Side-chain swaps in a nanobody designed against a Burkholderiales transposase

The target was a transposase from Burkholderiales, or possibly one domain of it. The site lay along a helical surface and the neighboring loops and strands, where nonpolar side chains sat among charged ones.

Target sequence: MRRLAARVARVIRIDEVWLAVDPLDMRAGFDTALARVITVFGAAHPHHAYLFANRRANRLKVLVHDGIGIWLAARRLNEGQFVWPHAGSEPKQHALTQEQLAGLVVGLPWQRIGPNGVIRVV

Starting nanobody: EVQLVESGGGLVQPGGSLRLSCAASGYTVSTYYSGWYRQAPGKGREFVAAIDSNGSTDYADSVKGRFTISRDNSKNTVYLQMNSLRAEDTAVYYCAALLRRYPFRIYWGQGTQVTVSS

Folding the sequences together gives this model.
């Protein structure tokens, strides 16, 4: 679990992490995911990571712009689901801390993670 | 220069059909992402449908089963077939393209008005 996050950090500097509430079809390719980032967040900023889940919330895609190109990574849990806001709910996007991201990718209730939460990820 | 020109909008009764066209120039539609978005008065622009270079399509939940995106590569044109139209489909419809040129941006057409009313 930590090795995937650490591997991304070694290759790609990530300054901000954003989550889109509304689902993305996991058949979406590179350009469809990039277009969704631009329309939901206004732009694909360098060194920002953008998170999408499918409707079932058992698959995750992460798009990162590194200033030269675009990375698209897919993740599937062997069992269970990612904790995701309900489709259609407000706000349509959320900023995540690095600690919240680390929890999200292993299926934890990431909104409860942080200085004011009951969960800390180490 | 990239240009997108929408046509085919108009006034239609509920339950009716309309086909929008997006004639593209300055790039090849089969190579890149094409999409349709719409904007109702007082609202933000919302996603409607997309087709990528592989021919894979994606639709907003509100239009699934009623709208179909397609393209004709010989005419360099993208279409949106809209069936079973409802009052809430009333909006300006915009064609969109995403090219793989840095900086990444969406190219927009000028829009075509679709009005669904009795």

Residues were numbered sequentially along each chain, without an antibody numbering scheme. The site included the target's helical residues D31, T32, L34, A35, I38 and T39, strand residues H65 and I70, and loop residues D25, R27, A28, G29, P46 and R55. All structures and effects on binding described here came from a predictive model, and none was measured in a laboratory.

Each step altered the parent sequence, meaning the best design up to that point, and was compared with it. Swaps always refer to nanobody residues.

Step 1. The swap L98->F in CDR3 was computed to be strongly unfavorable. The leucine had rested against D31, L34 and A35 on the target's helical surface, whereas the variant could not be placed reliably on the target. Phenylalanine is also hydrophobic, but its rigid ring may have been too bulky for the space.

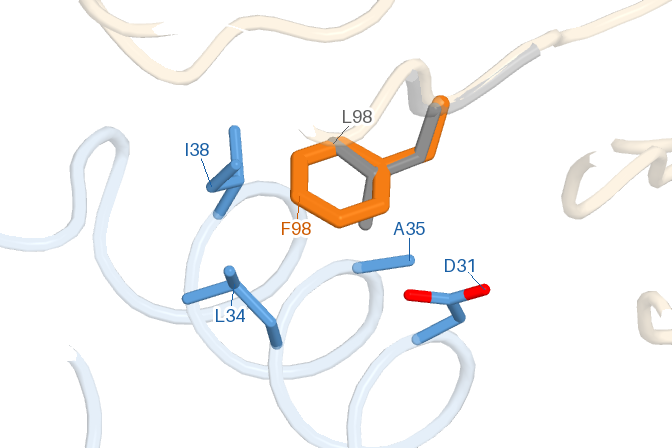
L98->F is shown beside target D31, L34, A35 and I38, with the old side chain gray, the new one orange and target residues blue. These views use one predicted model apiece and draw its polar contacts as dashes; some don't hold up in repeat predictions, and the text doesn't count them.

Step 2. In CDR2, D52->L was computed to be unfavorable. The aspartate had only grazed target G29 and T32, yet the model found no dependable arrangement for the leucine variant. Such faint contacts did not explain the loss.

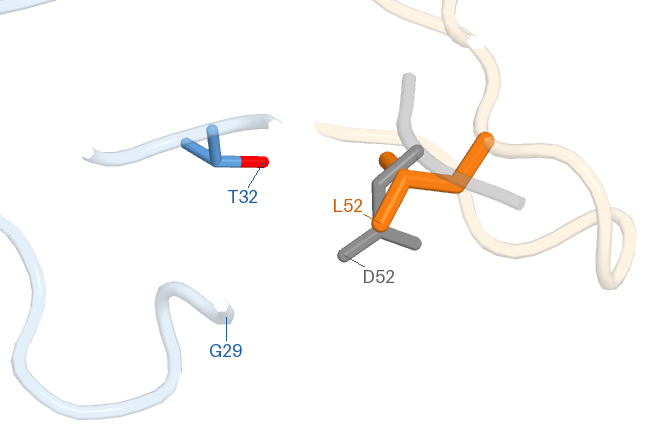
D52->L is shown near target G29 and T32.

Step 3. Removing a CDR3 ring through Y102->G gave an unfavorable computed result. The tyrosine had leaned on target H65, and with glycine the position of the nanobody became uncertain. Glycine offers no side chain for that contact and may also have loosened the loop.

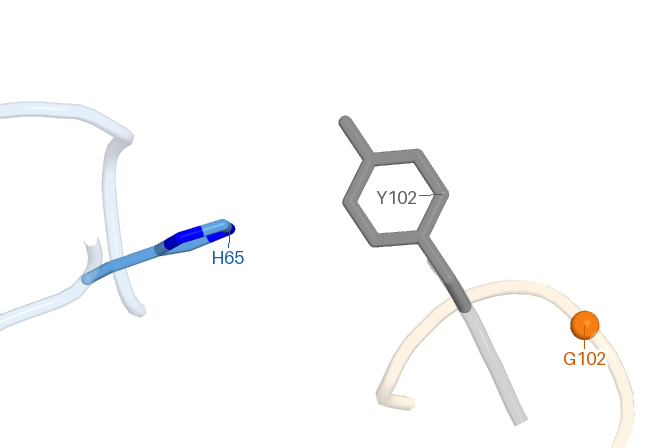
Y102->G is shown with target H65.

Step 4. Together, D52->G in CDR2 and R100->K in CDR3 were computed to be highly unfavorable. The parent's R100 had lain against target D31 and formed a salt bridge with it, while D52 had skimmed G29 and T32. Although lysine kept the positive charge, no reliable complex emerged, and the loss could not be assigned to either swap alone.

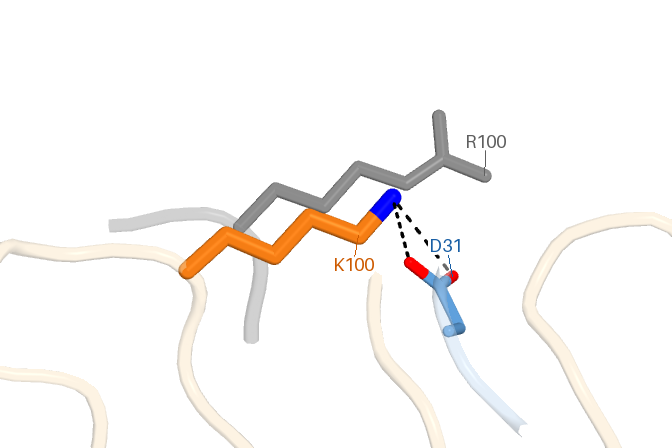
R100->K is shown with target D31.

Step 5. Another pair, D52->S and L98->R, was also computed to be very unfavorable. The variant had no well-defined placement. Arginine might have paired with target D31, but it also brought a long, charged side chain to where leucine had met nonpolar L34 and A35. That mismatch was a plausible cause, though the serine may have contributed.

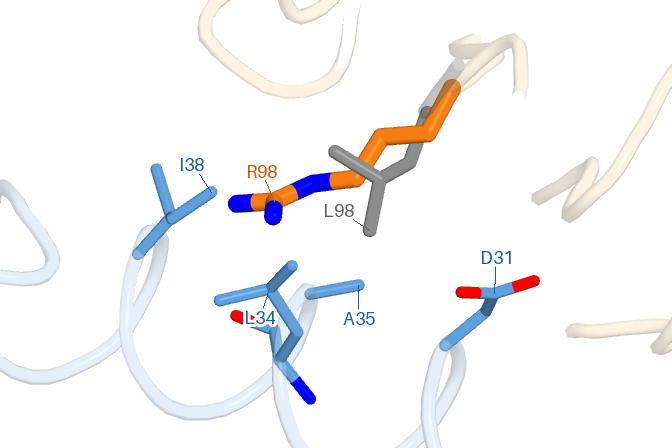
L98->R, laid onto the parent's pose, is shown with target D31, L34, A35 and I38.

Step 6. For Y33->E in CDR1, the computed effect was strongly unfavorable. The tyrosine had covered target D31, T32 and A35, and the model could not settle on a complex without it. Glutamate removed a broad ring and probably placed a negative charge near the acidic D31.

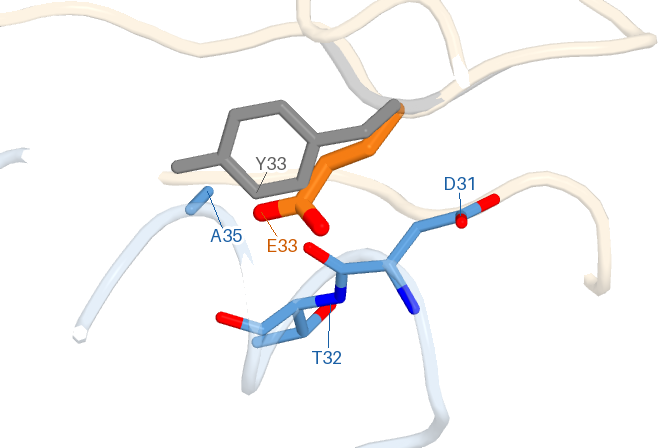
Y33->E, laid onto the parent's pose, is shown with target D31, T32 and A35.

Step 7. The swap L98->I was computed to be unfavorable by a wide margin. In place of leucine's contacts with target D31, L34 and A35, there was no trustworthy interface. Because isoleucine has the same size but branches closer to the backbone, the result suggested that shape mattered here as well as hydrophobicity.

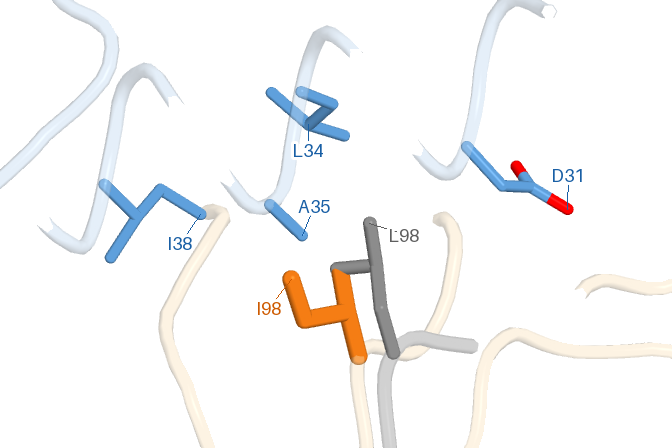
L98->I is shown with target D31, L34, A35 and I38.

Step 8. The model rated R100->Q as unfavorable. Glutamine can form hydrogen bonds, but it is neutral and cannot reproduce arginine's salt bridge with target D31. Losing that pairing may have been why the variant lacked a reliable placement.

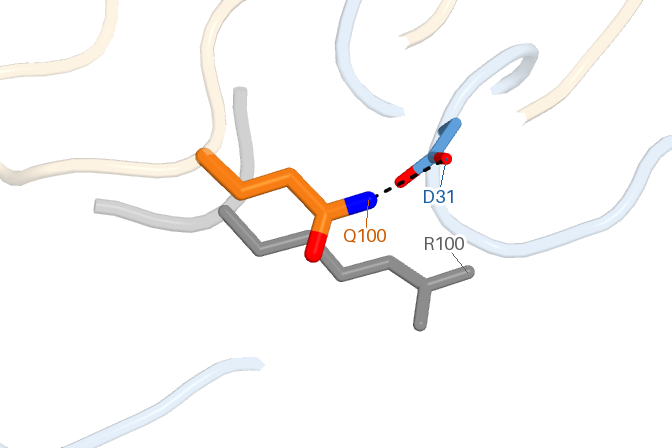
R100->Q is shown with target D31.

Step 9. A large unfavorable effect was computed for F104->S in CDR3. Phenylalanine had nestled against target L34, H65 and I70, whereas the serine variant yielded no convincing complex. A small polar side chain probably left this mostly hydrophobic patch uncovered.

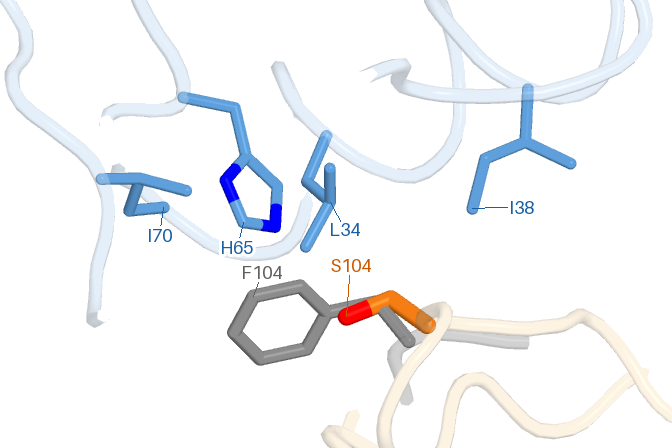
F104->S is shown with target L34, I38, H65 and I70.

Step 10. The combination of Y33->E and R100->Y was computed to be severely unfavorable. It removed both the ring over target D31, T32 and A35 and the salt bridge to D31, leaving the complex poorly defined. Since Y33->E had already been very costly alone, the step said little about tyrosine at position 100.

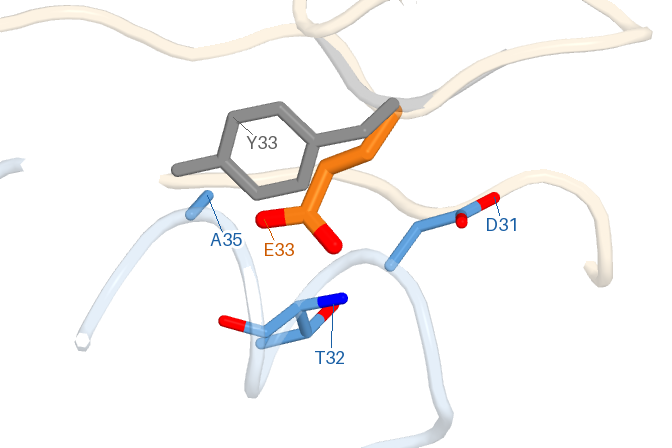
Y33->E, laid onto the parent's pose, is shown with target D31, T32 and A35.

Step 11. In CDR2, D58->Y was computed to be favorable. The aspartate had formed a salt bridge with target R36 but had also sat near the like charge of D25. Tyrosine instead spread across target D25, R27, A28 and T32 and hydrogen-bonded to the backbone of R27, while the backbone of nanobody T57 gained a hydrogen bond to R27. Relief of the repulsion and a broader fit apparently outweighed the lost salt bridge. This variant became the parent sequence.

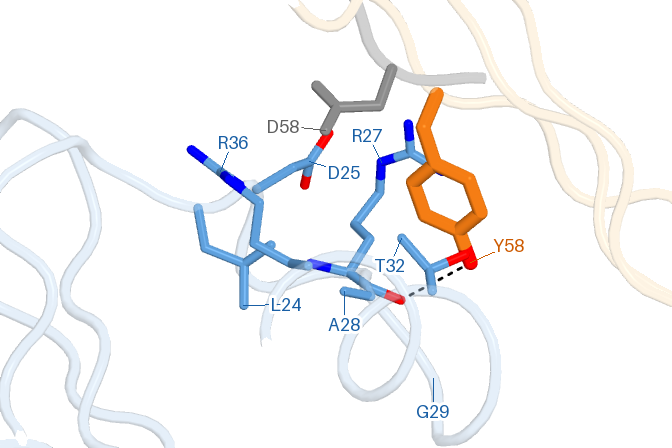
D58->Y is shown among target D25, R27, A28, T32, R36 and their neighbors.

Step 12. On the new parent, F104->N was computed to be strongly unfavorable. Asparagine touched target I38 but gave up phenylalanine's contacts with L34, H65 and I70, and the hydrogen bond from nanobody T57 to target R27 disappeared too. As with serine, a smaller polar group seemed a poor match for this patch.

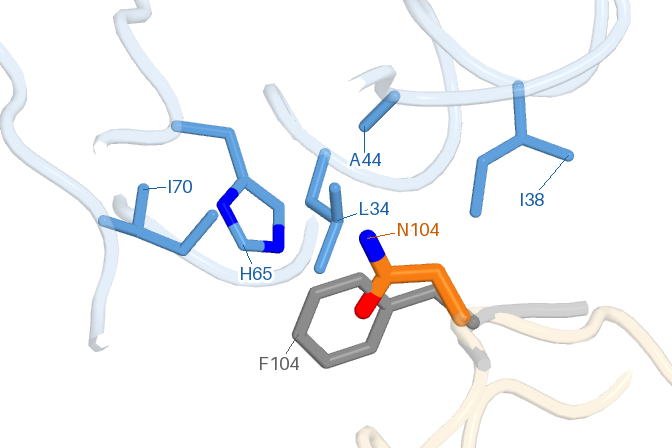
F104->N is shown with target L34, I38, A44, H65 and I70.

Step 13. When L98->F was repeated with Y58 present, the computed outcome was again highly unfavorable. Leucine's fit against target D31, L34 and A35 gave way to an uncertain placement. The added CDR2 contacts evidently did not compensate for the ring at position 98.

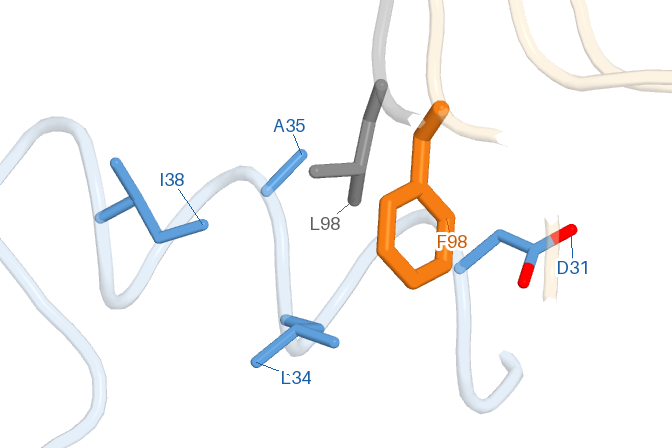
L98->F is shown on the Y58 background with target D31, L34, A35 and I38.

Step 14. The CDR3 swap I106->L was computed to be favorable. Isoleucine had touched target A35 and I38, whereas leucine touched only I38, and nanobody W108 lost a contact with target T39. The contacts therefore did not explain the gain, although the different branching may have suited the loop better. L106 joined Y58 in the parent sequence.

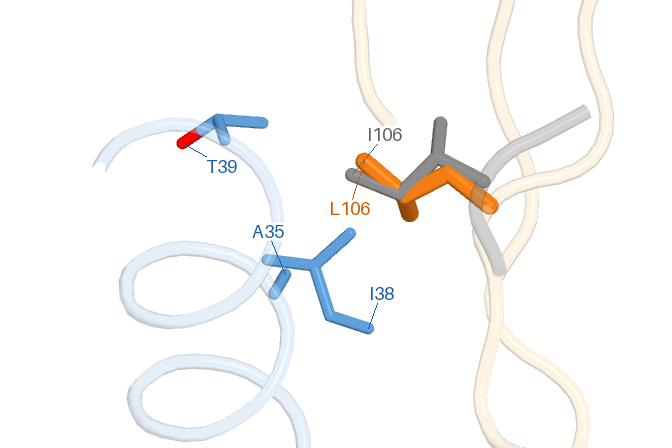
I106->L is shown with target A35, I38 and T39.

Step 15. Made together in CDR2, S56->G and Y58->W were computed to be very unfavorable. Tryptophan retained tyrosine's contacts with target D25, R27, A28 and T32, but its hydrogen bond went to T32 instead of the R27 backbone. Glycine lost serine's light touch on R27, and the bond from nanobody T57 to R27 vanished. A poorer hold on R27 was a plausible cause, though neither swap was tested alone.

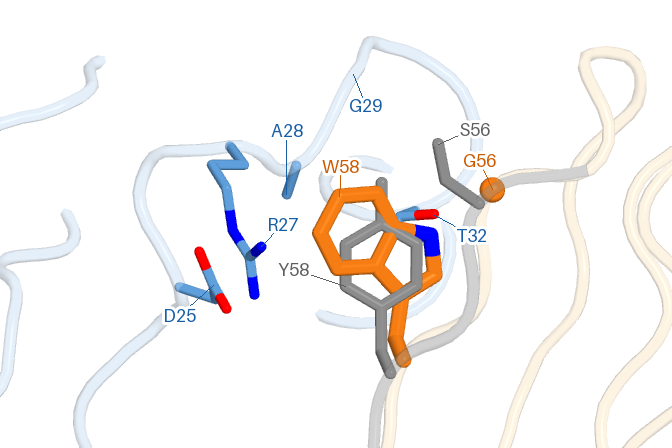
Y58->W and S56->G are shown with target D25, R27, A28, G29 and T32.

Step 16. By itself, R100->K was computed to be unfavorable. Lysine only brushed target D31, where arginine had made a salt bridge. Nanobody F104 also lost contact with target H65, although W108 regained T39. Positive charge alone seemed insufficient, perhaps because the pairing needed arginine's longer reach and flat guanidinium group.

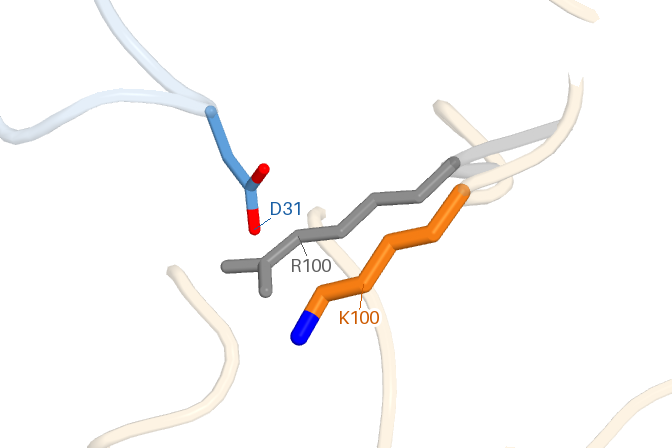
R100->K is shown with target D31.

Step 17. An unfavorable result was computed for Y58->E. Of tyrosine's partners on the target, glutamate kept only D25, which shared its negative charge. The hydrogen bonds from nanobody positions 57 and 58 to target R27 were lost, and a renewed contact between W108 and target T39 did not offset this. Like the original aspartate, an acid appeared less suited to this loop than tyrosine.

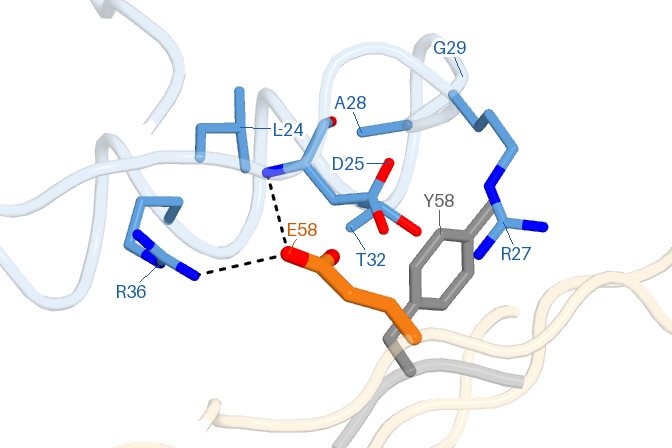
Y58->E is shown among target D25, R27, A28, T32, R36 and their neighbors.

Step 18. The pairing of S56->T in CDR2 with F104->Y in CDR3 was computed to be favorable. Threonine, with its extra methyl group, rested against target R27, which serine had only skimmed. Tyrosine kept an aromatic ring on target L34 and I70 but no longer contacted H65. The gain could not be credited to either swap separately, and both entered the parent sequence.

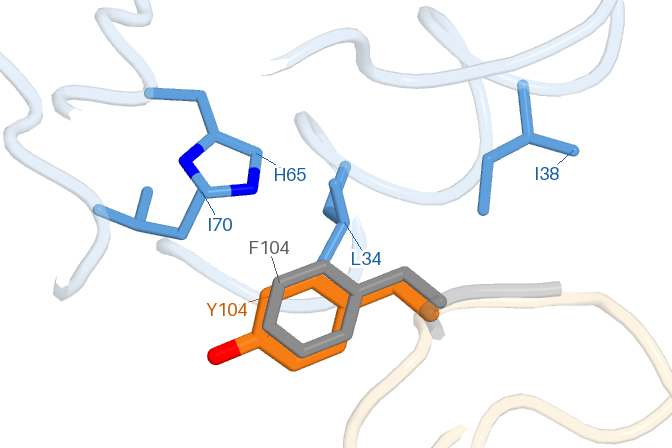
F104->Y is shown with target L34, I38, H65 and I70.

Step 19. The swap Y33->F was computed to be roughly neutral. Phenylalanine covered target D31, T32 and A35 just as tyrosine had, suggesting that the ring mattered more than its hydroxyl. The parent sequence kept Y33.

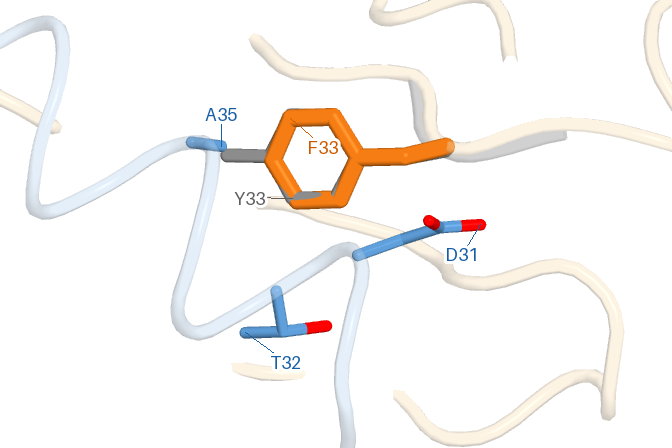
Y33->F is shown with target D31, T32 and A35.

The best design was the one from step 18, which carried S56->T, D58->Y, F104->Y and I106->L. It was computed to be far more favorable than the starting nanobody, and its interface was predicted with confidence.

Final nanobody: EVQLVESGGGLVQPGGSLRLSCAASGYTVSTYYSGWYRQAPGKGREFVAAIDSNGTTYYADSVKGRFTISRDNSKNTVYLQMNSLRAEDTAVYYCAALLRRYPYRLYWGQGTQVTVSS

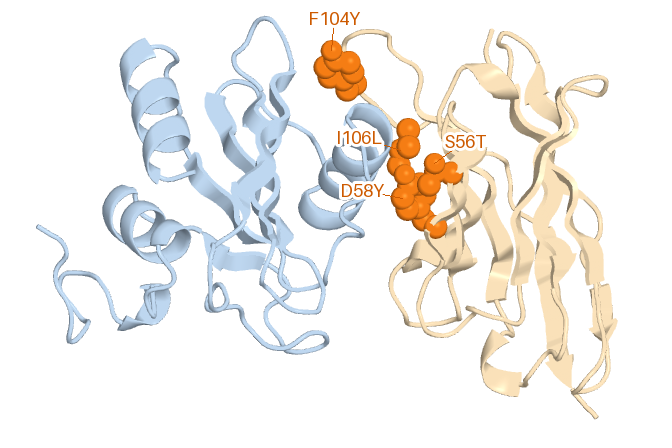
The final complex is shown with the target pale blue, the nanobody pale orange and the side chains that differ from the start as orange spheres.

Against the target's helical surface, the predictions favored an aromatic ring at nanobody position 33, leucine at 98 and arginine at 100 to pair with target D31. They favored another ring at 104, over target L34 and I70, and leucine over isoleucine at 106, beside target I38. At the target loop from D25 to A28, they favored tyrosine at 58, with hydrogen bonds from it and the T57 backbone to target R27. Threonine at 56 was supported only in combination with Y104. In the framework, Y37 met target T39 and D61 formed a salt bridge with target R55, but neither was varied.

The predictions argued against acidic side chains at 33 and 58, small polar ones at 104, and lysine or glutamine at 100. They also disfavored leucine at 52 and glycine at 102. At 98 even other hydrophobic residues were costly, so the modelled site appeared to want a close match of shape as well as chemistry.